How does a binder cover a patch of greasy side chains while satisfying the polar groups around it? This site on a DUF2141 domain-containing protein from Alloprevotella poses that problem: its strands carry several phenylalanines, with serines, charged residues and loop backbone nearby.

The target sequence: MKKFLFVLICSAWFGLNQMKAQSLTVHIQGIEQDKGKVFVALFNSQETWLKQSFKSLEQDVTGATCTVTFSDLPKGEYAIAIFHDENGNGTMDFGKMGIPIEKFGFSNDAKCVMGPPAFEDAKIVFEKDAESTINLQKVEL

The starting nanobody: QLQLVESGGGLVQAGGSMRLSCAASRNVYAFDMGWHRQAPGKQRELVAKIIFDFTNYADSVKGRFTISRDNTKNTVYLQMNSLKVEDTAVYYCAAVAINTGRLYWGQGTQVTVSS

Backbone model:
């Protein structure tokens, strides 16, 4: 009975440690326009990369940087895509000529070469509380 | 390349409902997807947009229109309820790729709301 109670206490302690909330904090930099919102999508597999998020958050832009936090994350592999919608109310100006002004970013500052980066290039291995810095970028012509 | 094909437009009585569909040729989750409309003699205006899991609406349609998406069918929908004569327009599906800023348009579908 005492050995069984000791095993139960150890199992409960491990369970409490495994239930501890783990968070990924994302520092977003390179916001050029102090308006609109950033939209942040978190993906948890290559199969769903840029097709279906695991979680997503939005944050109003108030400056050149922005921080969002994904709470209660299981251990695993993740990747992040970010979009800055400068207009907020969503007007894509049909009559404007030129390049869209919206910026984007990917975890690890993964670059677009002939398309979006691979999941592997944007991958974060998440085991405990962590921080990631992502710099927004523009389309280059 | 991305192709967008709208369907579901037509004639409807005021107070009625209609659902538009925009079939995309590939998955569009990472696109800023939107419905735009152009009434005769007016500029094209945004009606509703969706990117990732977030939506936004023009004030004139808020509470009456709902944008949604089915990623398994690569299709974006616009559910239009409590239609008004002022909703008469050609409705266009649009997509902007977040990583390139490239803009794609469908050919449009006519919605006519009669009194």
């Amino acid at each position: 009975m005492k050995k069984f109670l000791f095993v139960l206490i150890c199992s409960a302690w491990f369970g409490l440690n495994q239930m501890k909330a783990q968070s990924l904090t994302v520092h977003i930099q390179g916001i050029e326009q102090d308006k609109g919102k950033v939209f942040v999508a978190l993906f948890n597999s290559q199969e769903t990369w840029l097709k279906q998020s695991f979680k997503s958050l939005e944050q109003d832009v108030t400056g050149a940087t922005c921080t969002v936090t994904f709470s209660d994350l299981p251990k695993g592999e993740y990747a992040i895509a970010i979009f800055h919608d400068e207009n907020g109310n969503g007007t894509m100006d049909f009559g404007k000529m030129g390049i869209p002004i919206e910026k984007f970013g990917f975890s690890n500052d993964a670059k677009c070469v002939m398309g979006p980066p691979a999941f592997e290039d944007a991958k974060i291995v998440f085991e405990k509380d962590a921080e990631s810095t992502i710099n927004l970028q523009k389309v280059e012509l | 390349q991305l192709q967008l094909v709208e369907s579901g437009g037509g004639l409807v009585q005021a107070g009625g409902s209609m659902r538009l569909s925009c079939a995309a040729s590939r998955n569009v989750y990472a696109f800023d997807m939107g419905w735009h409309r152009q009434a005769p003699g007016k500029q094209r205006e945004l009606v509703a947009k969706i990117i990732f899991d977030f939506t936004n609406y023009a004030d004139s349609v808020k509470g009456r229109f709902t944008i949604s998406r089915d990623n398994t069918k690569n299709t974006v929908y616009l559910q239009m309820n409590s239609l008004k004569v002022e909703d008469t327009a050609v409705y266009y599906c649009a997509a902007v790729a977040i990583n390139t800023g490239r803009l794609y348009w469908g050919q449009g579908t006519q919605v006519t709301v009669s009194s």

All structures here are computed, and every outcome comes from comparing predicted interfaces, with nothing measured. Each round tests a variant against the working design, the best so far. Numbering is sequential along each chain and follows no antibody scheme.

Round 1 tries p.Asn99Phe in CDR3, and predicted affinity increases. The asparagine lies against target Phe104, Phe106, Cys112 and Pro116. Phenylalanine keeps the two aromatic partners and trades the others for target Leu50, so a longer side chain may fit this hydrophobic area better. The swap joins the working design.

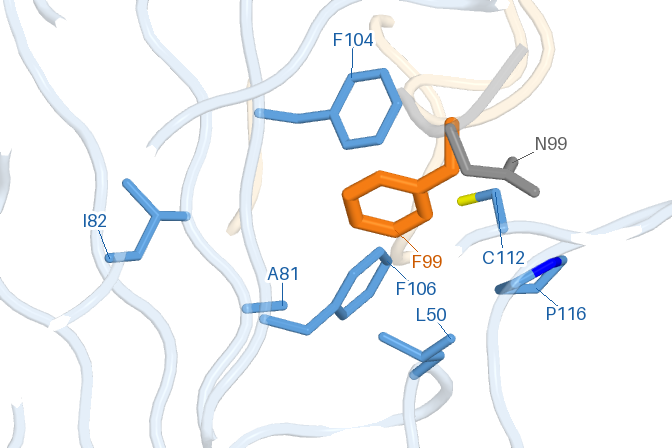
The p.Asn99Phe swap, with the old side chain gray, the new one orange, and target residues including Leu50, Phe104 and Phe106 blue. The close-ups each come from a single predicted structure, whose polar contacts are dashed; a bond that most other predictions lack is treated as absent in the text.

In round 2, p.Tyr29Asn + p.Ala94Val is predicted to weaken binding greatly. Binder Tyr29, in CDR1, touches target Phe43 and the stretch from Leu50 to Ser53, hydrogen bonding to that serine. Asparagine retains only target Lys51, and the nanobody shifts. Binder position 94, in CDR3, has no stable contact either way. Losing the ring is a plausible cause, though the swaps are not tested separately.

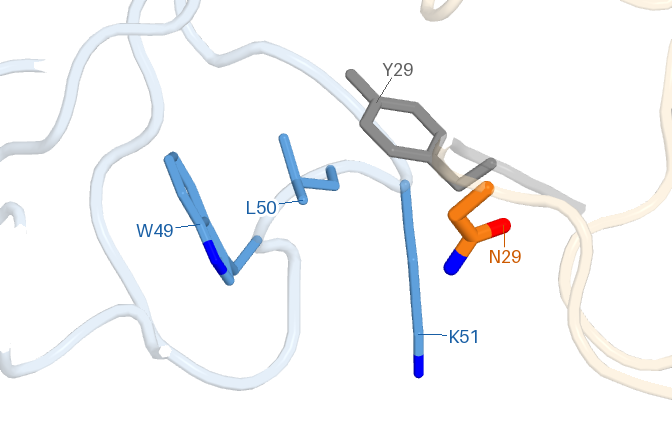
The p.Tyr29Asn swap beside target Trp49, Leu50 and Lys51, with the old binder overlaid on the new pose.

Round 3 tests p.Tyr29Trp, which is predicted to be strongly deleterious. The variant cannot be placed reliably on the target, so its contacts are unknown. Tryptophan is aromatic, but it lacks the tyrosine hydroxyl and may be too broad for the same space.

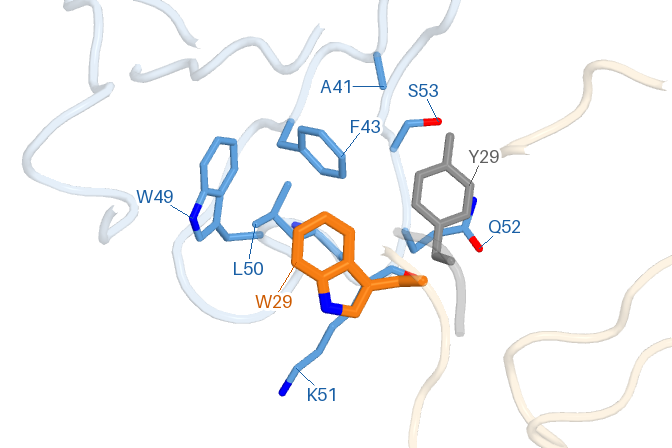
The p.Tyr29Trp variant overlaid on the earlier pose, near target Phe43, Leu50 and Ser53.

With p.Gly34Leu in round 4, predicted affinity decreases. Neither residue at this CDR1 position consistently touches the target, yet binder Ile51, Val96 and Leu103 lose their respective contacts with target Asp85, Met92 and Phe94. The added bulk may displace its neighbours.

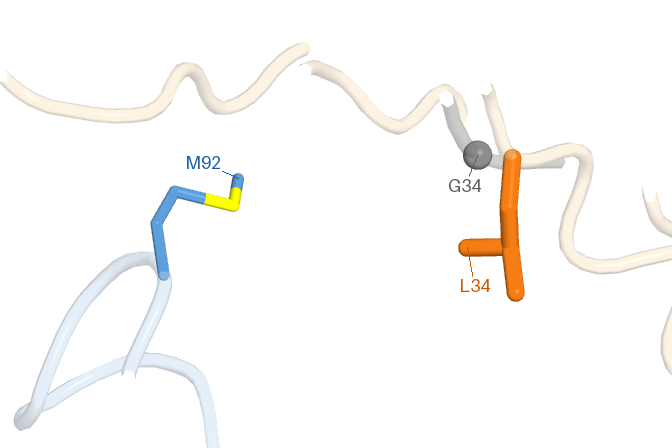
The p.Gly34Leu swap near target Met92.

Round 5 makes p.Asp53Ile in CDR2 and is predicted to impair binding severely. The aspartate hydrogen bonds to target Ser53 and Ser56. An isoleucine side chain cannot, which may explain why the variant finds no dependable binding orientation.

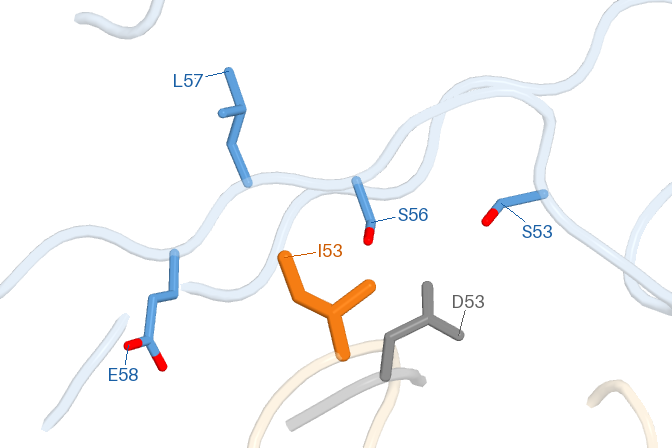
The p.Asp53Ile variant overlaid on the earlier pose, beside target Ser53, Ser56, Leu57 and Glu58.

Round 6, p.Thr100Pro + p.Gly101Met in CDR3, is predicted to be neutral. Both original residues only graze the target. Proline makes no lasting contact, while methionine rests on target Pro100 and Val139. Meanwhile, binder Phe99 exchanges target Leu50 for Cys112 and Gly115. These changes may offset one another, and the pair is not kept.

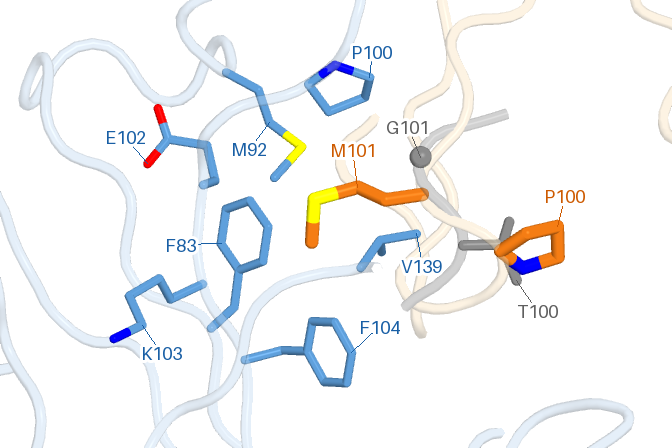
The p.Thr100Pro + p.Gly101Met swaps near target Met92, Pro100 and Val139.

Round 7 introduces p.Asn27Tyr in CDR1, and predicted affinity decreases sharply. Both side chains touch target Lys51, but only asparagine hydrogen bonds to its backbone. Binder Tyr29 also loses its packing against target Ser53. A short polar side chain seems to suit this loop, and a new bond to the same backbone from binder Asn71 apparently does not compensate.

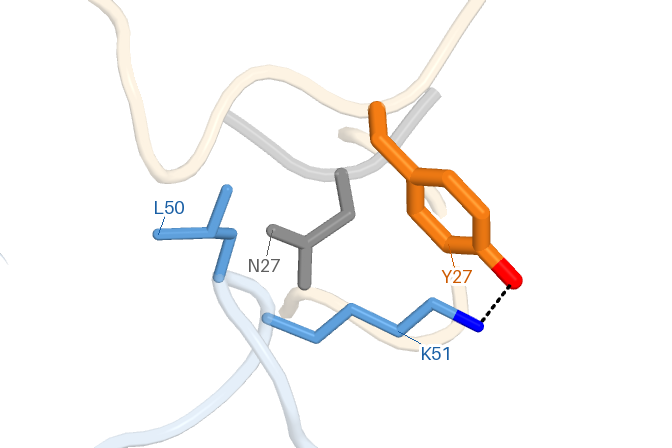
The p.Asn27Tyr swap beside target Leu50 and Lys51.

In round 8, p.Phe99Glu leaves predicted affinity about the same. Glutamate keeps target Phe104 and touches Cys112 and Pro116 in place of Leu50 and Phe106. An aromatic ring thus appears unnecessary here, perhaps because glutamate's methylene groups provide enough packing. The working design retains Phe99.

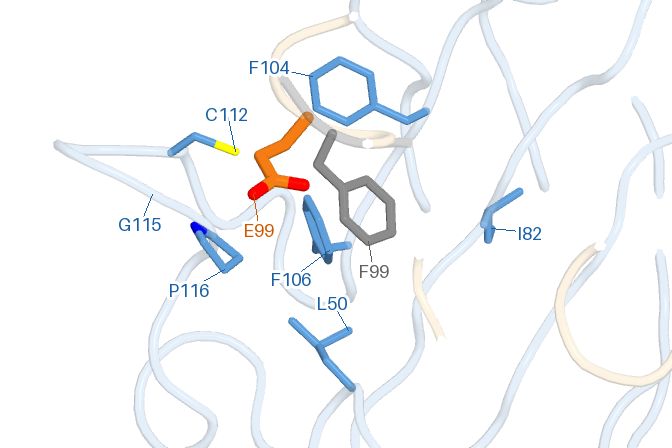
The p.Phe99Glu swap among target Phe104, Phe106, Cys112 and Pro116.

Round 9 brings p.Gly34Phe, which is predicted to be deleterious. The ring gains no consistent target contact, and binder Ile51 and Val96 again let go of target Asp85 and Met92. Similar losses with two bulky residues suggest there is little room here.

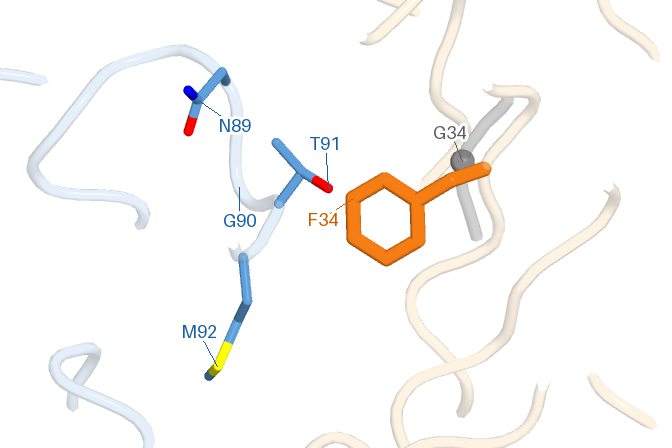
The p.Gly34Phe swap near the target loop from Asn89 to Met92.

Round 10 combines p.Phe52Ile + p.Phe54His in CDR2 and is predicted to weaken binding substantially. In the working design, Phe52 meets target Phe39, Ala41 and Phe83, while Phe54 lies along target Phe39, Ser56, Leu57 and Glu58. The variant has no trustworthy placement. Disrupted packing around target Phe39 is a reasonable guess, but each swap's share is unknown.

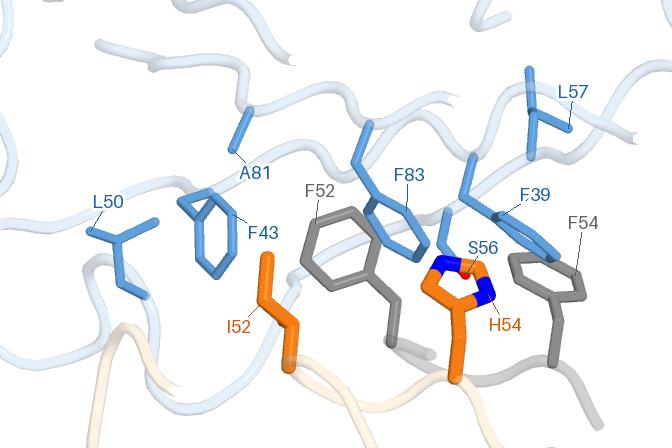
The p.Phe52Ile + p.Phe54His swaps with target Phe39, Ser56, Leu57 and Phe83.

For p.Asp32Phe + p.Tyr57Leu in round 11, the predicted effect is strongly deleterious. Binder Asp32, in CDR1, sits near the like charge of target Glu102, and its replacement reaches target Phe83 and Phe94. Binder position 57, in CDR2, has no steady partner before or after. However, binder Ile51, Phe52 and Val96 lose contacts. The new ring may crowd them, or the leucine may unsettle CDR2.

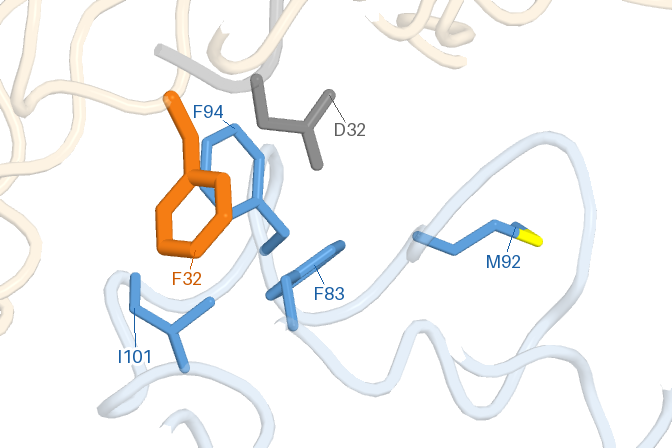
The p.Asp32Phe swap near target Phe83, Met92 and Phe94.

Round 12 tests p.Leu103Pro in CDR3, which is predicted to strengthen binding. Both residues rest against target Phe94, so the contacts do not explain the gain. Proline restricts the backbone and might steady the loop. The swap is carried forward alongside Phe99.

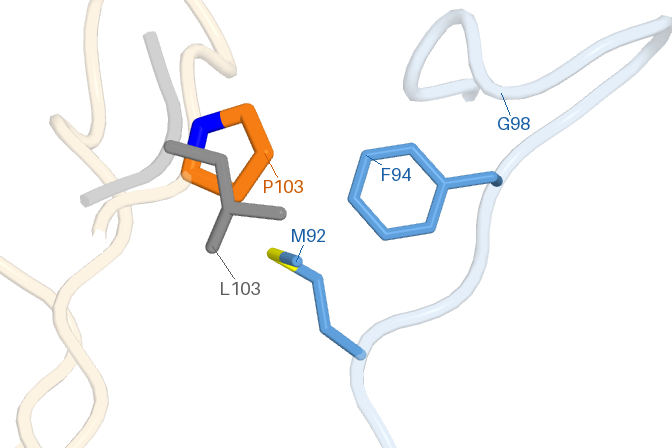
The p.Leu103Pro swap beside target Met92, Phe94 and Gly98.

In round 13, p.Ile51Val + p.Phe54Leu causes a large decrease in predicted affinity. Binder Ile51, in CDR2, spans target Phe39, Phe83 and Asp85, whereas valine reaches only Phe83. The nanobody shifts, and its Leu54 meets target Asp85 instead of the phenylalanine's former partners. Together, the smaller side chains may fail to seat CDR2 as before.

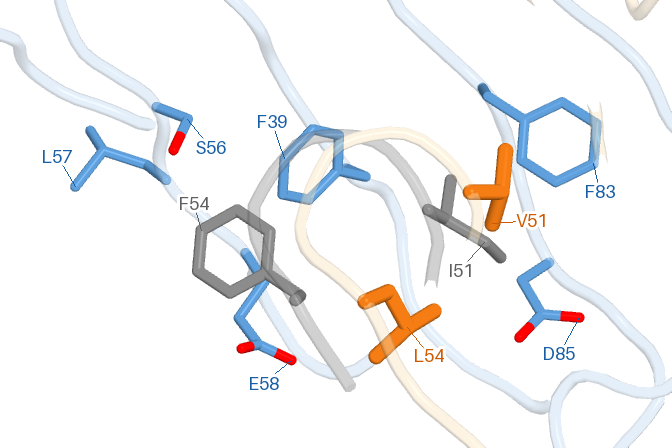
The p.Ile51Val + p.Phe54Leu swaps with target Phe39, Phe83 and Asp85.

Round 14 takes p.Phe54His alone, and it is predicted to impair binding markedly. Histidine keeps the same partners and even adds hydrogen bonds to target Ser56 and the backbone of Leu57. The contacts alone do not account for the loss. Possibly the new bonds cannot repay the cost of taking a polar ring out of water.

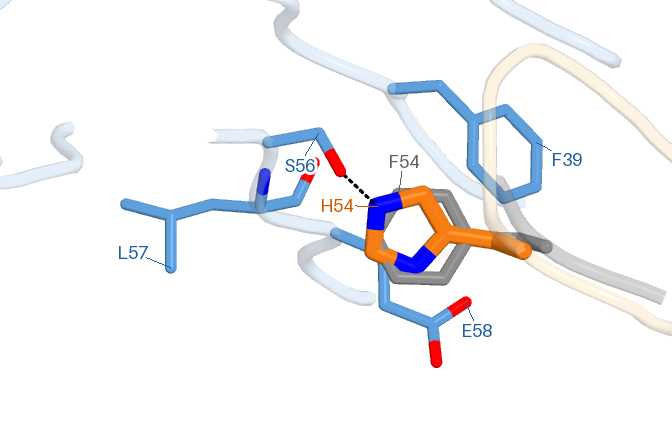
The p.Phe54His swap against target Phe39, Ser56, Leu57 and Glu58.

Round 15 pairs p.Thr100Ser + p.Gly101Leu and is predicted to improve binding. Serine, like threonine, just brushes target Val139. Where glycine hardly reaches the surface, leucine nestles against target Phe83, Met92, Pro100, Glu102 and Val139, although binder Pro103 loses target Phe94. Filling this space plausibly helps, but the result belongs to the pair, and both swaps are kept.

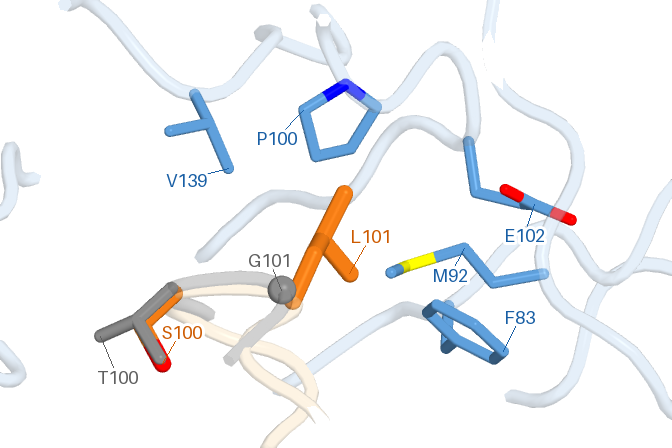
The p.Thr100Ser + p.Gly101Leu swaps among target Phe83, Met92, Pro100, Glu102 and Val139.

The best design of the series carries p.Asn99Phe + p.Thr100Ser + p.Gly101Leu + p.Leu103Pro. Its interface is modelled with confidence, and it is predicted to bind far better than the starting nanobody.

Its sequence: QLQLVESGGGLVQAGGSMRLSCAASRNVYAFDMGWHRQAPGKQRELVAKIIFDFTNYADSVKGRFTISRDNTKNTVYLQMNSLKVEDTAVYYCAAVAIFSLRPYWGQGTQVTVSS

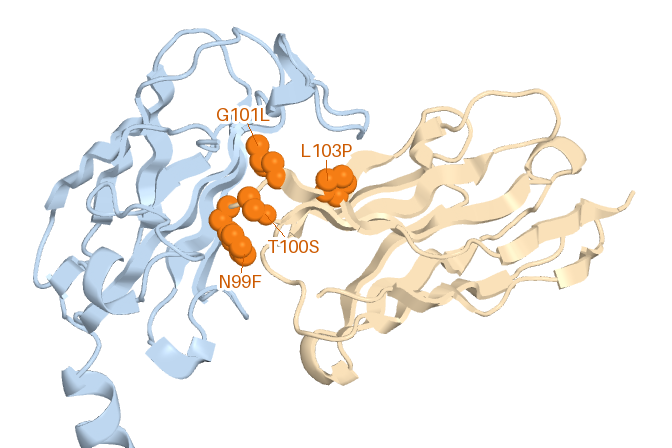
The final complex, with the target pale blue, the binder pale orange and the side chains that differ from the start as orange spheres.

Against this target, the predictions favor a binder anchored through CDR1 and CDR2. They prefer tyrosine at binder position 29 and phenylalanine at 54, with Ile51 and Phe52, tested only in paired swaps, covering the target's aromatic patch. Short polar residues serve the rim: binder Asn27 bonds to the backbone of target Lys51, and binder Asp53 to the target's serines. In CDR3, they favor phenylalanine or glutamate at 99, serine and leucine together at 100 and 101, and proline at 103.

They argue against bulk at binder position 34, against hydrophobic or aromatic replacements for the short hydrogen-bonding residues, and against combining Phe32 with Leu57. They also caution against treating rings as interchangeable, since tryptophan at 29 and histidine at 54 are both predicted to weaken binding greatly.